The target was the integron cassette protein Hfx-Cass5 domain-containing protein from Shewanella.

Target sequence: MEVIERVEILENNQLIVVLASGGDPSYQYIYREAAEVNWDNNLKAFKSPPPREWSHSDWFHHIIKVAKNCSINLSLNNETTWVNIPNNVKEQMLVCKNT

Starting nanobody, numbered sequentially along the chain: EVQLVESGGGLVQPGGSLRLSCAASGRTDSIDYMAWFRQAPGQEREFVAGINLLFDVTLYADSVRGRFTNSRDNSKNTLYLQMNSLRAEDTAVYYCAAREIGPSRGKRPKPLSFYWGQGTLVTVSS

Predicted starting complex, target first:
């Protein structure tokens, strides 16, 4: 079980999901299952590209799902921090209210 | 292709209760989010309650919090909405909705949208 320490939208518009554990070298292989998600060992995070057709919330969910396919179960808790993420985007990441 | 079929609507007096069901069939393995929306005559469709299946997170619209409860069976093929303490303003057609909220694979992502049921009418009237 991997706890998500931070979810952040970087200035270059990439989304990162930072792991509290610091991750594992094997996480670099996520690219085999993912649609343009890589493990950044310096950031200790899974990292998306900037959005095109998919929103930041879509990329967030994609990261969760492909990590699970690699037997990496990502989880949120009440200590997870959210950096440069507008409240409406955070709501979409957690619960899709809009049609 | 996912099909959603709602049931359990009907006529009930204020203060009463109803339980709505949404049976999902087809390619349900990719469904990560299920929700109830409602639409009263002459109004926009509005969110009622949703369940994010990736994190097991449930959220309710403020107008129904404390009165309505989402639940699902272990198969994740059926979503329930228990509606208690019903009021006249709860009168609406209730729609079940489902979607993939993040694609599992693919080289070029495409926009995602809801699958919708046909709706079930709930009338709260004295």
């Amino acid at each position: 079980m991997e706890v998500i320490e931070r979810v952040e939208i970087l200035e270059n518009n990439q989304l990162i999901v930072v792991l509290a554990s610091g991750g594992d070298p094997s996480y670099q292989y996520i690219y085999r299952e993912a649609a343009e998600v890589n493990w950044d060992n310096n950031l200790k995070a899974f990292k998306s590209p900037p959005p095109r057709e998919w929103s930041h919330s879509d990329w967030f969910h994609h990261i969760i799902k492909v990590a699970k396919n690699c037997s990496i179960n990502l989880s949120l808790n009440n200590e997870t921090t959210w950096v440069n993420i507008p409240n409406n985007v955070k709501e979409q990441m957690l619960v899709c209210k809009n049609t | 292709e996912v099909q959603l079929v709602e049931s359990g609507g009907g006529l009930v007096q204020p203060g009463g209760s109803l339980r709505l069901s949404c049976a999902a069939s087809g390619r349900t393995d990719s469904i990560d989010y299920m929700a109830w929306f409602r639409q009263a005559p002459g109004q926009e469709r509005e969110f009622v309650a949703g369940i994010n299946l990736l994190f097991d997170v449930t959220l309710y619209a403020d107008s129904v919090r404390g009165r309505f409860t989402n639940s699902r069976d272990n198969s994740k093929n059926t979503l329930y909405l228990q509606m208690n303490s019903l009021r006249a303003e709860d009168t609406a057609v209730y729609y079940c909705a489902a979607r993939e909220i993040g694609p599992s694979r693919g080289k070029r992502p495409k926009p995602l949208s809801f699958y919708w049921g046909q709706g079930t009418l709930v009338t709260v009237s004295s």

All structures and effects on binding described here were predicted by computer, not measured in a laboratory.

The first round put isoleucine in place of the nanobody's Val57 and tyrosine in place of Pro109, and the modelled interface deteriorated. Val57, in CDR2, had grazed the target's Leu94 and Val95, while Pro109, in CDR3, had rested against target Trp54 and Trp59. The variant had no reliable pose, leaving the cause uncertain, and the starting design remained the baseline.

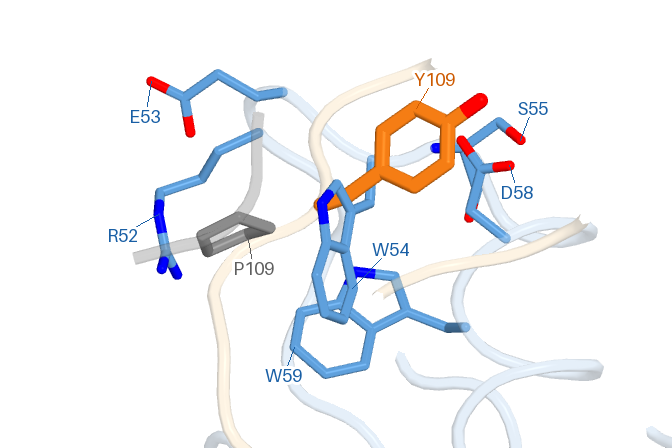
Tyrosine in place of Pro109, overlaid on the earlier pose near target Trp54 and Trp59, with the old side chain gray, the new one orange and target residues blue. The close-ups each come from a single predicted structure, whose polar contacts are dashed; the description keeps to bonds found in a majority of the models.

With isoleucine in place of both Tyr33 and Leu112, predicted binding was essentially unchanged. In CDR1, Ile33 preserved the packing on target Val95 and Cys96 but could not make tyrosine's hydrogen bond to the Cys96 backbone. Ile112 drew closer to target Asp58, perhaps compensating. Neither mutation was kept.

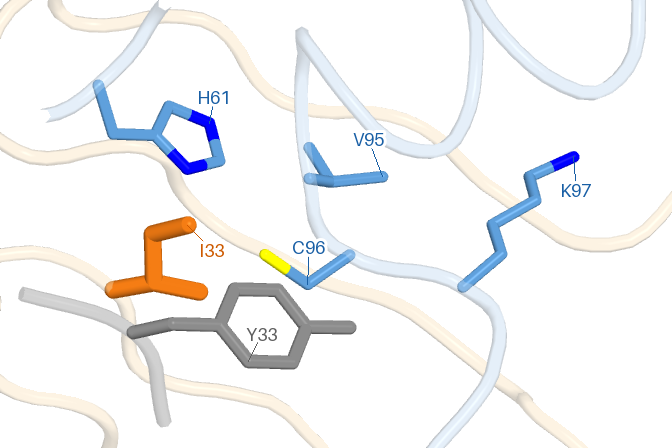
Isoleucine in place of Tyr33, beside target Val95 and Cys96.

Lysine in place of Arg99 and valine in place of Pro103, both in CDR3, also left predicted binding about level. Position 99 lost its contact with target Cys96, and position 103 exchanged packing on target Trp54 for glancing contacts around His62 and Lys65. The baseline stood.

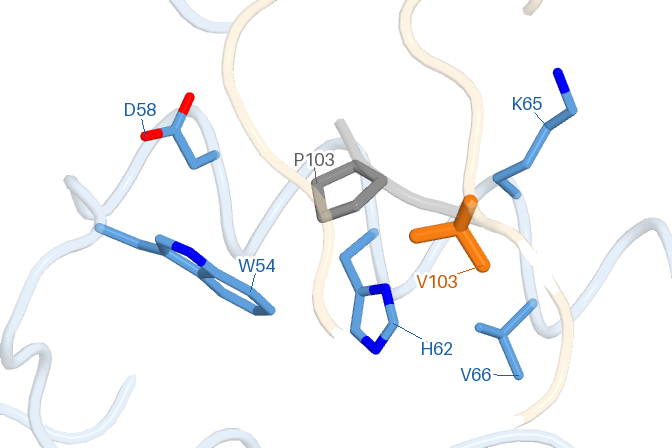
Valine in place of Pro103, near target Trp54, His62 and Lys65.

Threonine in place of Ser104, with glutamate in place of Gly106, was disfavored by the calculation. The original residues had only skimmed the target, near Lys65 and Ala35 respectively. No dependable pose emerged, though larger side chains may have restricted the bending of CDR3.

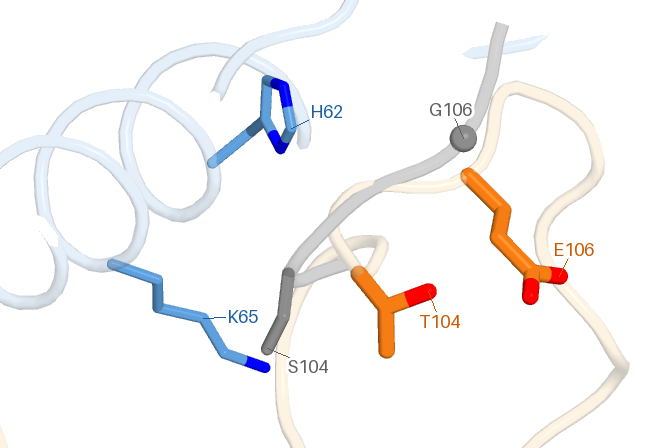
Threonine in place of Ser104 and glutamate in place of Gly106, with target His62 and Lys65.

The fifth round combined alanine in place of Asp32, phenylalanine in place of Val57 and tyrosine in place of Ile101, for a predicted loss. Asp32 had formed a salt bridge with target Lys65, and Ile101 had fitted against target His61 and Cys96. Either the missing charge or the added rings could have been responsible, but the pose was too uncertain to tell.

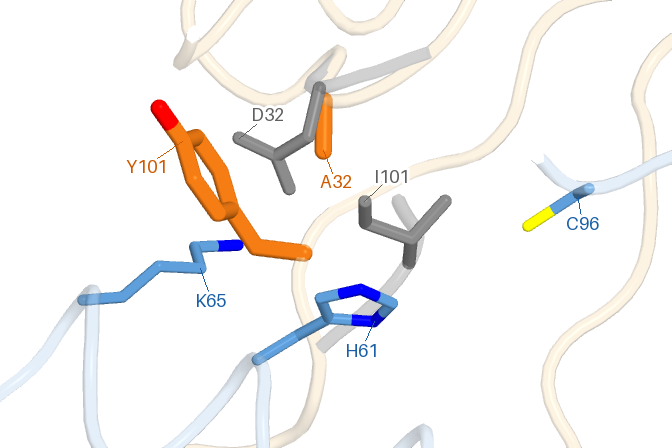
Tyrosine in place of Ile101 and alanine in place of Asp32, overlaid on the earlier pose near target His61, Lys65 and Cys96.

Leucine in place of Phe55, together with lysine in place of Arg99 and valine in place of Pro103, produced a large predicted gain. The latter pair had been neutral in the third round, so leucine made the difference in this combination. It met the same hydrophobic target residues as phenylalanine, namely Phe60, Ile64 and Leu76, and its smaller size may have let the nanobody seat better. Val103 now lay against target His62, Lys65 and Val66, and the nanobody's Arg108 gained a salt bridge to target Glu36. All three mutations entered the baseline.

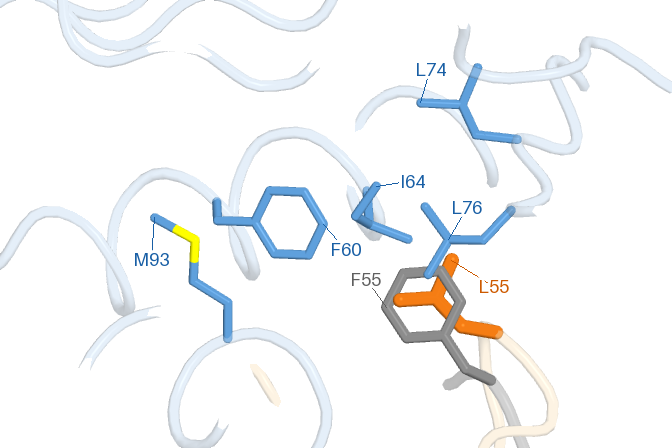
Leucine in place of Phe55, among target Phe60, Ile64 and Leu76.

With tyrosine in place of Asn52 and methionine in place of Val103, the modelled interface deteriorated sharply. Asn52 had hydrogen-bonded to the backbone of target Leu94, a short-range interaction that a bulky ring would struggle to reproduce. Methionine might equally have disturbed the packing around target His62, and no trustworthy pose was available to decide.

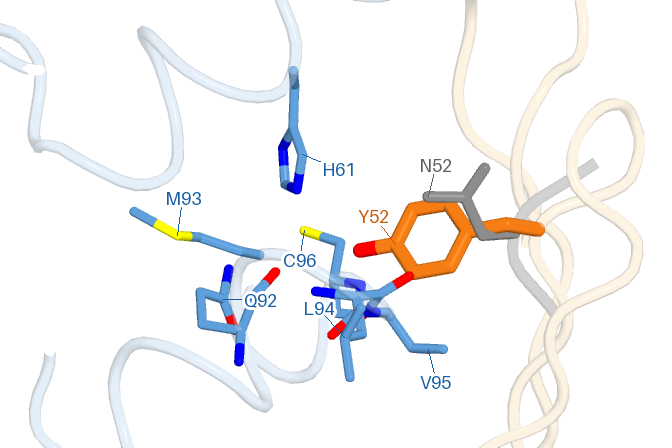
Tyrosine in place of Asn52, overlaid on the earlier pose near target Leu94 and Val95.

Leucine in place of Ile51 and isoleucine in place of Arg108 made little difference to predicted binding and were dropped. Leu51 just reached target Val95. Ile108 leaned on target Glu53, giving up arginine's salt bridge to Glu36 but also its likely repulsion from target Arg52. These effects may have cancelled.

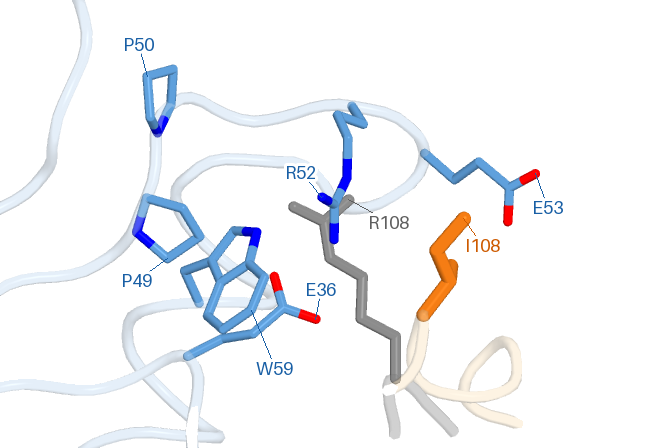
Isoleucine in place of Arg108, near target Glu36, Arg52 and Glu53.

Predicted binding was reduced by isoleucine in place of Leu59 and phenylalanine in place of Ser104. Ile59 stayed on target Leu94 and Val95 but no longer reached Glu91. Phe104 kept a backbone hydrogen bond to target Ala35 and added packing on Trp54. These modest shifts did not clearly explain the loss.

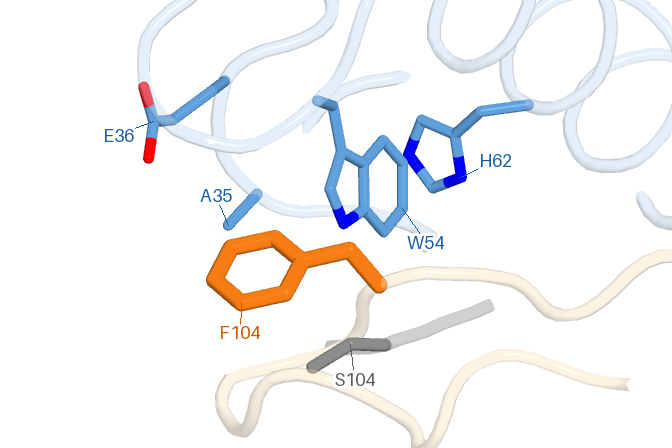
Phenylalanine in place of Ser104, near target Ala35 and Trp54.

In the tenth round, isoleucine in place of Val57 and serine in place of Lys107 were favored by the calculation, and both joined the baseline. Ile57 only brushed target Leu76 and Leu94, whereas valine had packed on Leu94, and Ser107 lost lysine's faint contact with target Ala35. The benefit may have been indirect, since the nanobody's Leu54 now met target His61, Val103 met target Trp54, and Gly102 switched its backbone hydrogen bond from target His62 to Lys65.

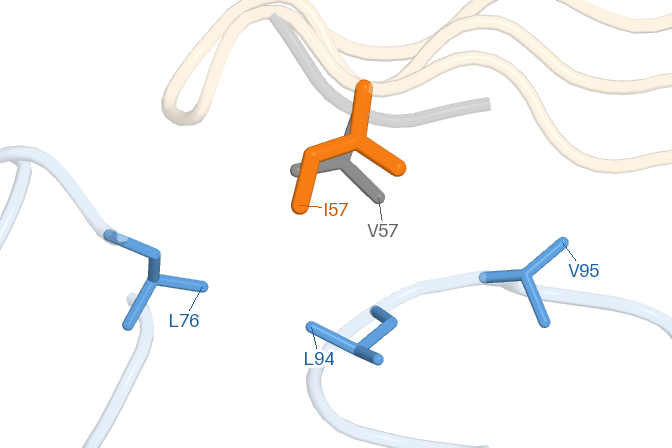
Isoleucine in place of Val57, near target Leu76 and Leu94.

A large predicted loss followed from isoleucine in place of Leu59, asparagine in place of Arg105 and valine in place of Arg108. Ile59 retained its neighbors and Val108 settled on target Trp54, but Asn105 lost arginine's contact with target Glu33. Removing two positive charges near target glutamates may have hurt, although Ile59 had also featured in the ninth round's loss.

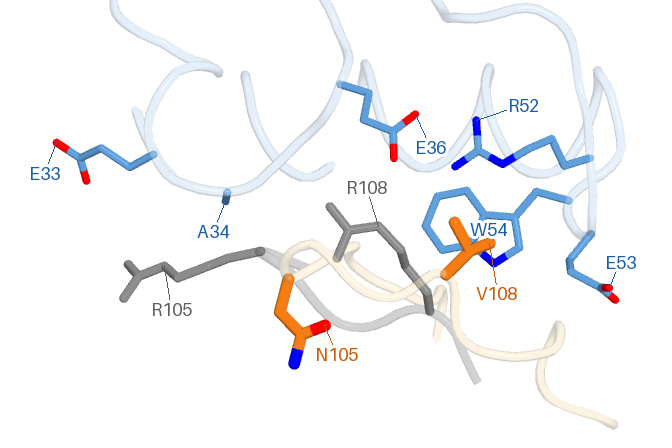
Valine in place of Arg108 and asparagine in place of Arg105, near target Glu33, Glu53 and Trp54.

The modelled interface improved with aspartate in place of Pro111 and isoleucine in place of Leu112, and both were carried forward. Neither position touched the target steadily before or after, so the pair may have acted by reshaping CDR3. The nanobody's Arg105 gained a hydrogen bond to the backbone of target Ala34, and the backbone of Ser107 gained one to target Trp54. The salt bridge from nanobody Asp32 to target Lys65 disappeared.

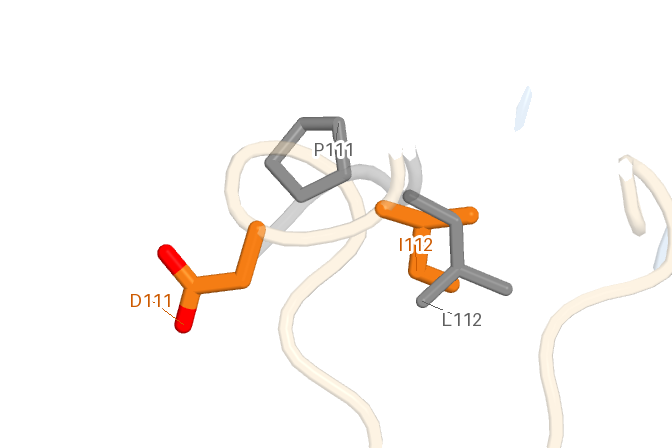
Aspartate in place of Pro111 and isoleucine in place of Leu112, with the old binder overlaid on the new pose.

Glycine in place of Leu53, with arginine in place of both Ser104 and Ser107, was strongly disfavored by the calculation. Hydrogen bonds from these positions to target Lys68, Lys65 and Trp54, respectively, all vanished. Arginine was plausibly a poor match for the positive Lys65, and glycine may have loosened CDR2.

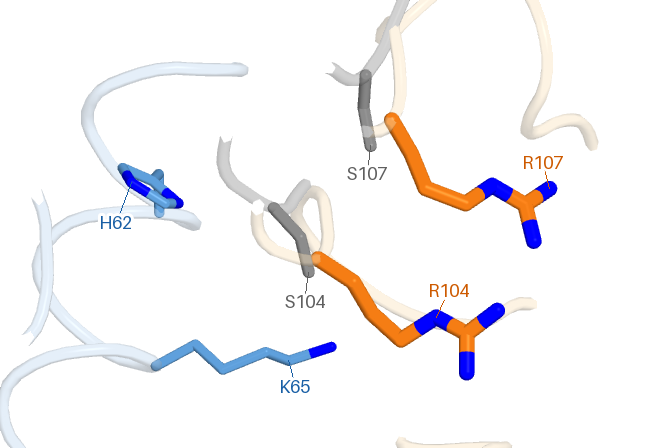
Arginine in place of Ser104 and Ser107, with target His62 and Lys65.

Asparagine in place of Asp56 and leucine in place of Lys110 greatly reduced predicted binding. Neither original residue had made steady contact, and of the replacements only Leu110 grazed the target, at Trp54. The damage seemed indirect, as the nanobody's Glu100 lost its salt bridge to target Lys65 and Leu54 left target His61.

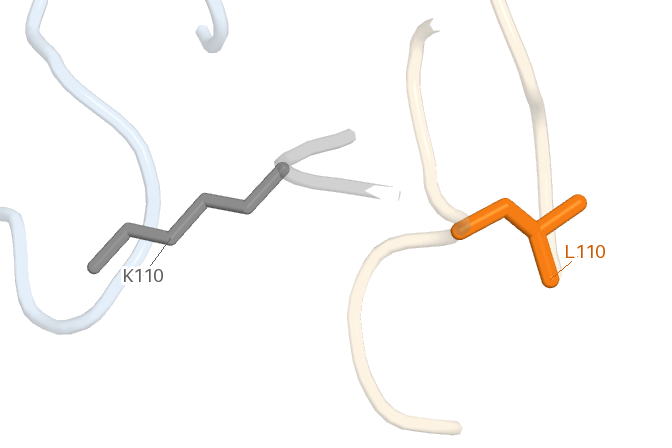
Leucine in place of Lys110, with the old binder overlaid on the new pose.

Isoleucine in place of Tyr33, paired with leucine in place of Lys110, gave a large predicted loss. Ile33 again lacked the hydrogen bond to target Cys96, while Leu110 pressed against target Trp54. The pose shifted, and nanobody Glu100 and Gly102 both let go of target Lys65. Since Ile33 had been tolerated in the second round, Leu110 was the likelier cause.

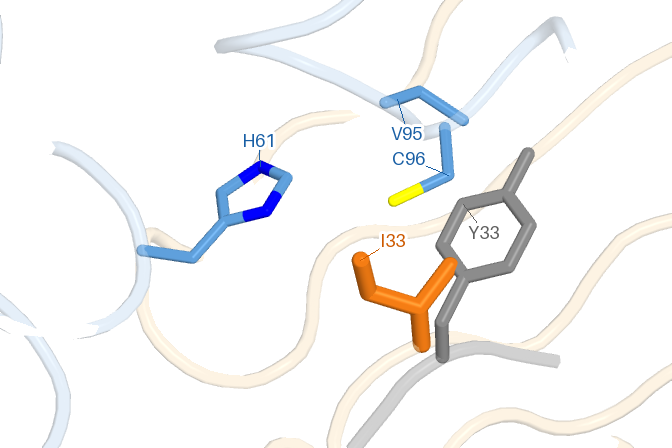
Isoleucine in place of Tyr33, near target His61, Val95 and Cys96.

The modelled interface deteriorated markedly with valine in place of Ile57 and leucine in place of both Ile101 and Gly102. Val57 slipped off target Leu94, while Leu101 stayed on target His61. Leu102 packed against target His62 and Lys65 but lost glycine's backbone hydrogen bond to Lys65, suggesting that a side chain there held the loop away.

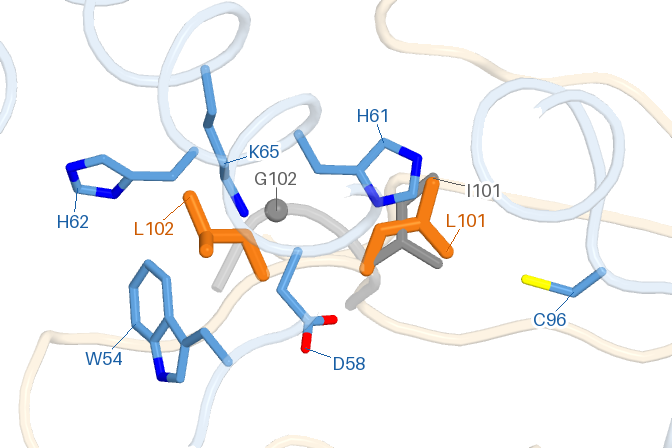
Leucine in place of Gly102 and Ile101, near target His61, His62 and Lys65.

Serine in place of Asp29, in CDR1, with leucine in place of Lys110, brought another large predicted loss. Neither position had a steady target contact in either design, yet nanobody Leu54 again left target His61 and Gly102 lost its bond to target Lys65. Leu110 was never tested alone, but its failure with three different partners suggested that lysine helped maintain the loop's shape.

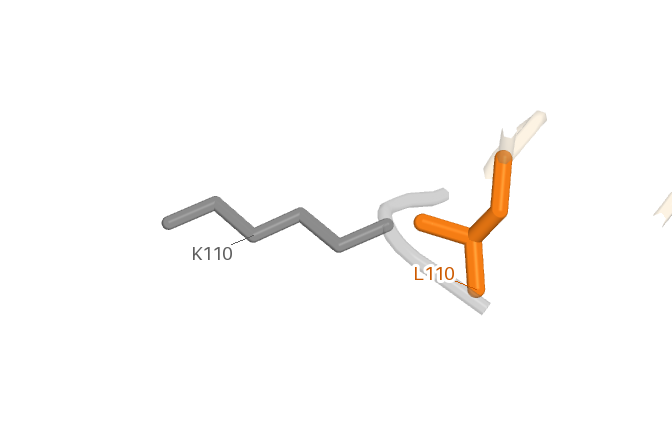
Leucine in place of Lys110, with no target residue close enough to draw.

The best design was therefore the baseline from the twelfth round, carrying Leu55, Ile57, Lys99, Val103, Ser107, Asp111 and Ile112. It had a confidently modelled interface and a large predicted gain over the start.

Final sequence: EVQLVESGGGLVQPGGSLRLSCAASGRTDSIDYMAWFRQAPGQEREFVAGINLLLDITLYADSVRGRFTNSRDNSKNTLYLQMNSLRAEDTAVYYCAAKEIGVSRGSRPKDISFYWGQGTLVTVSS

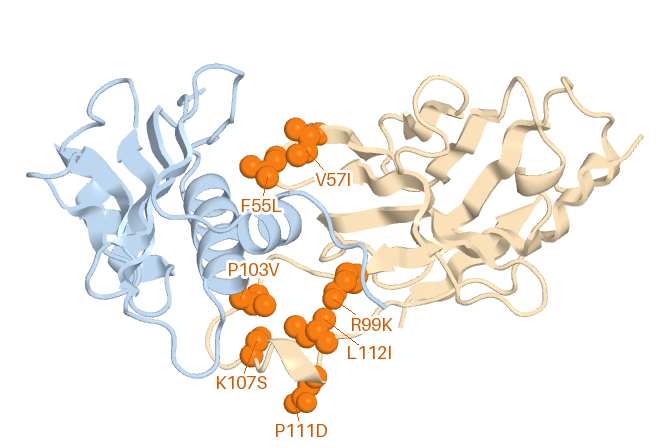
The final complex, with the target pale blue, the nanobody pale orange and the mutated side chains as orange spheres.

The predictions favored hydrophobic side chains of moderate size in CDR2: Leu55 against target Phe60, Ile64 and Leu76, and Ile57 and Leu59 against target Leu94. The nanobody's aromatic Tyr33, Phe37, Phe47, Phe114 and Trp116 covered the target's tail from Val95 to Thr99, while its small, polar Asn52 bonded to the Leu94 backbone. In CDR3, the favored design surrounded target Lys65 with acidic Glu100 and compact Gly102 and Ser104, and placed nonpolar Val103 and Pro109 on target Trp54.

The calculation disfavored variants with bulkier residues at nanobody positions 52, 102, 104 or 109, isoleucine at 59 or leucine at 110, although each was tested only alongside other mutations. A restored salt bridge from nanobody Asp32 to target Lys65 could accompany a large predicted loss, so the predictions favored preserving the overall fit of the loops over adding any single contact.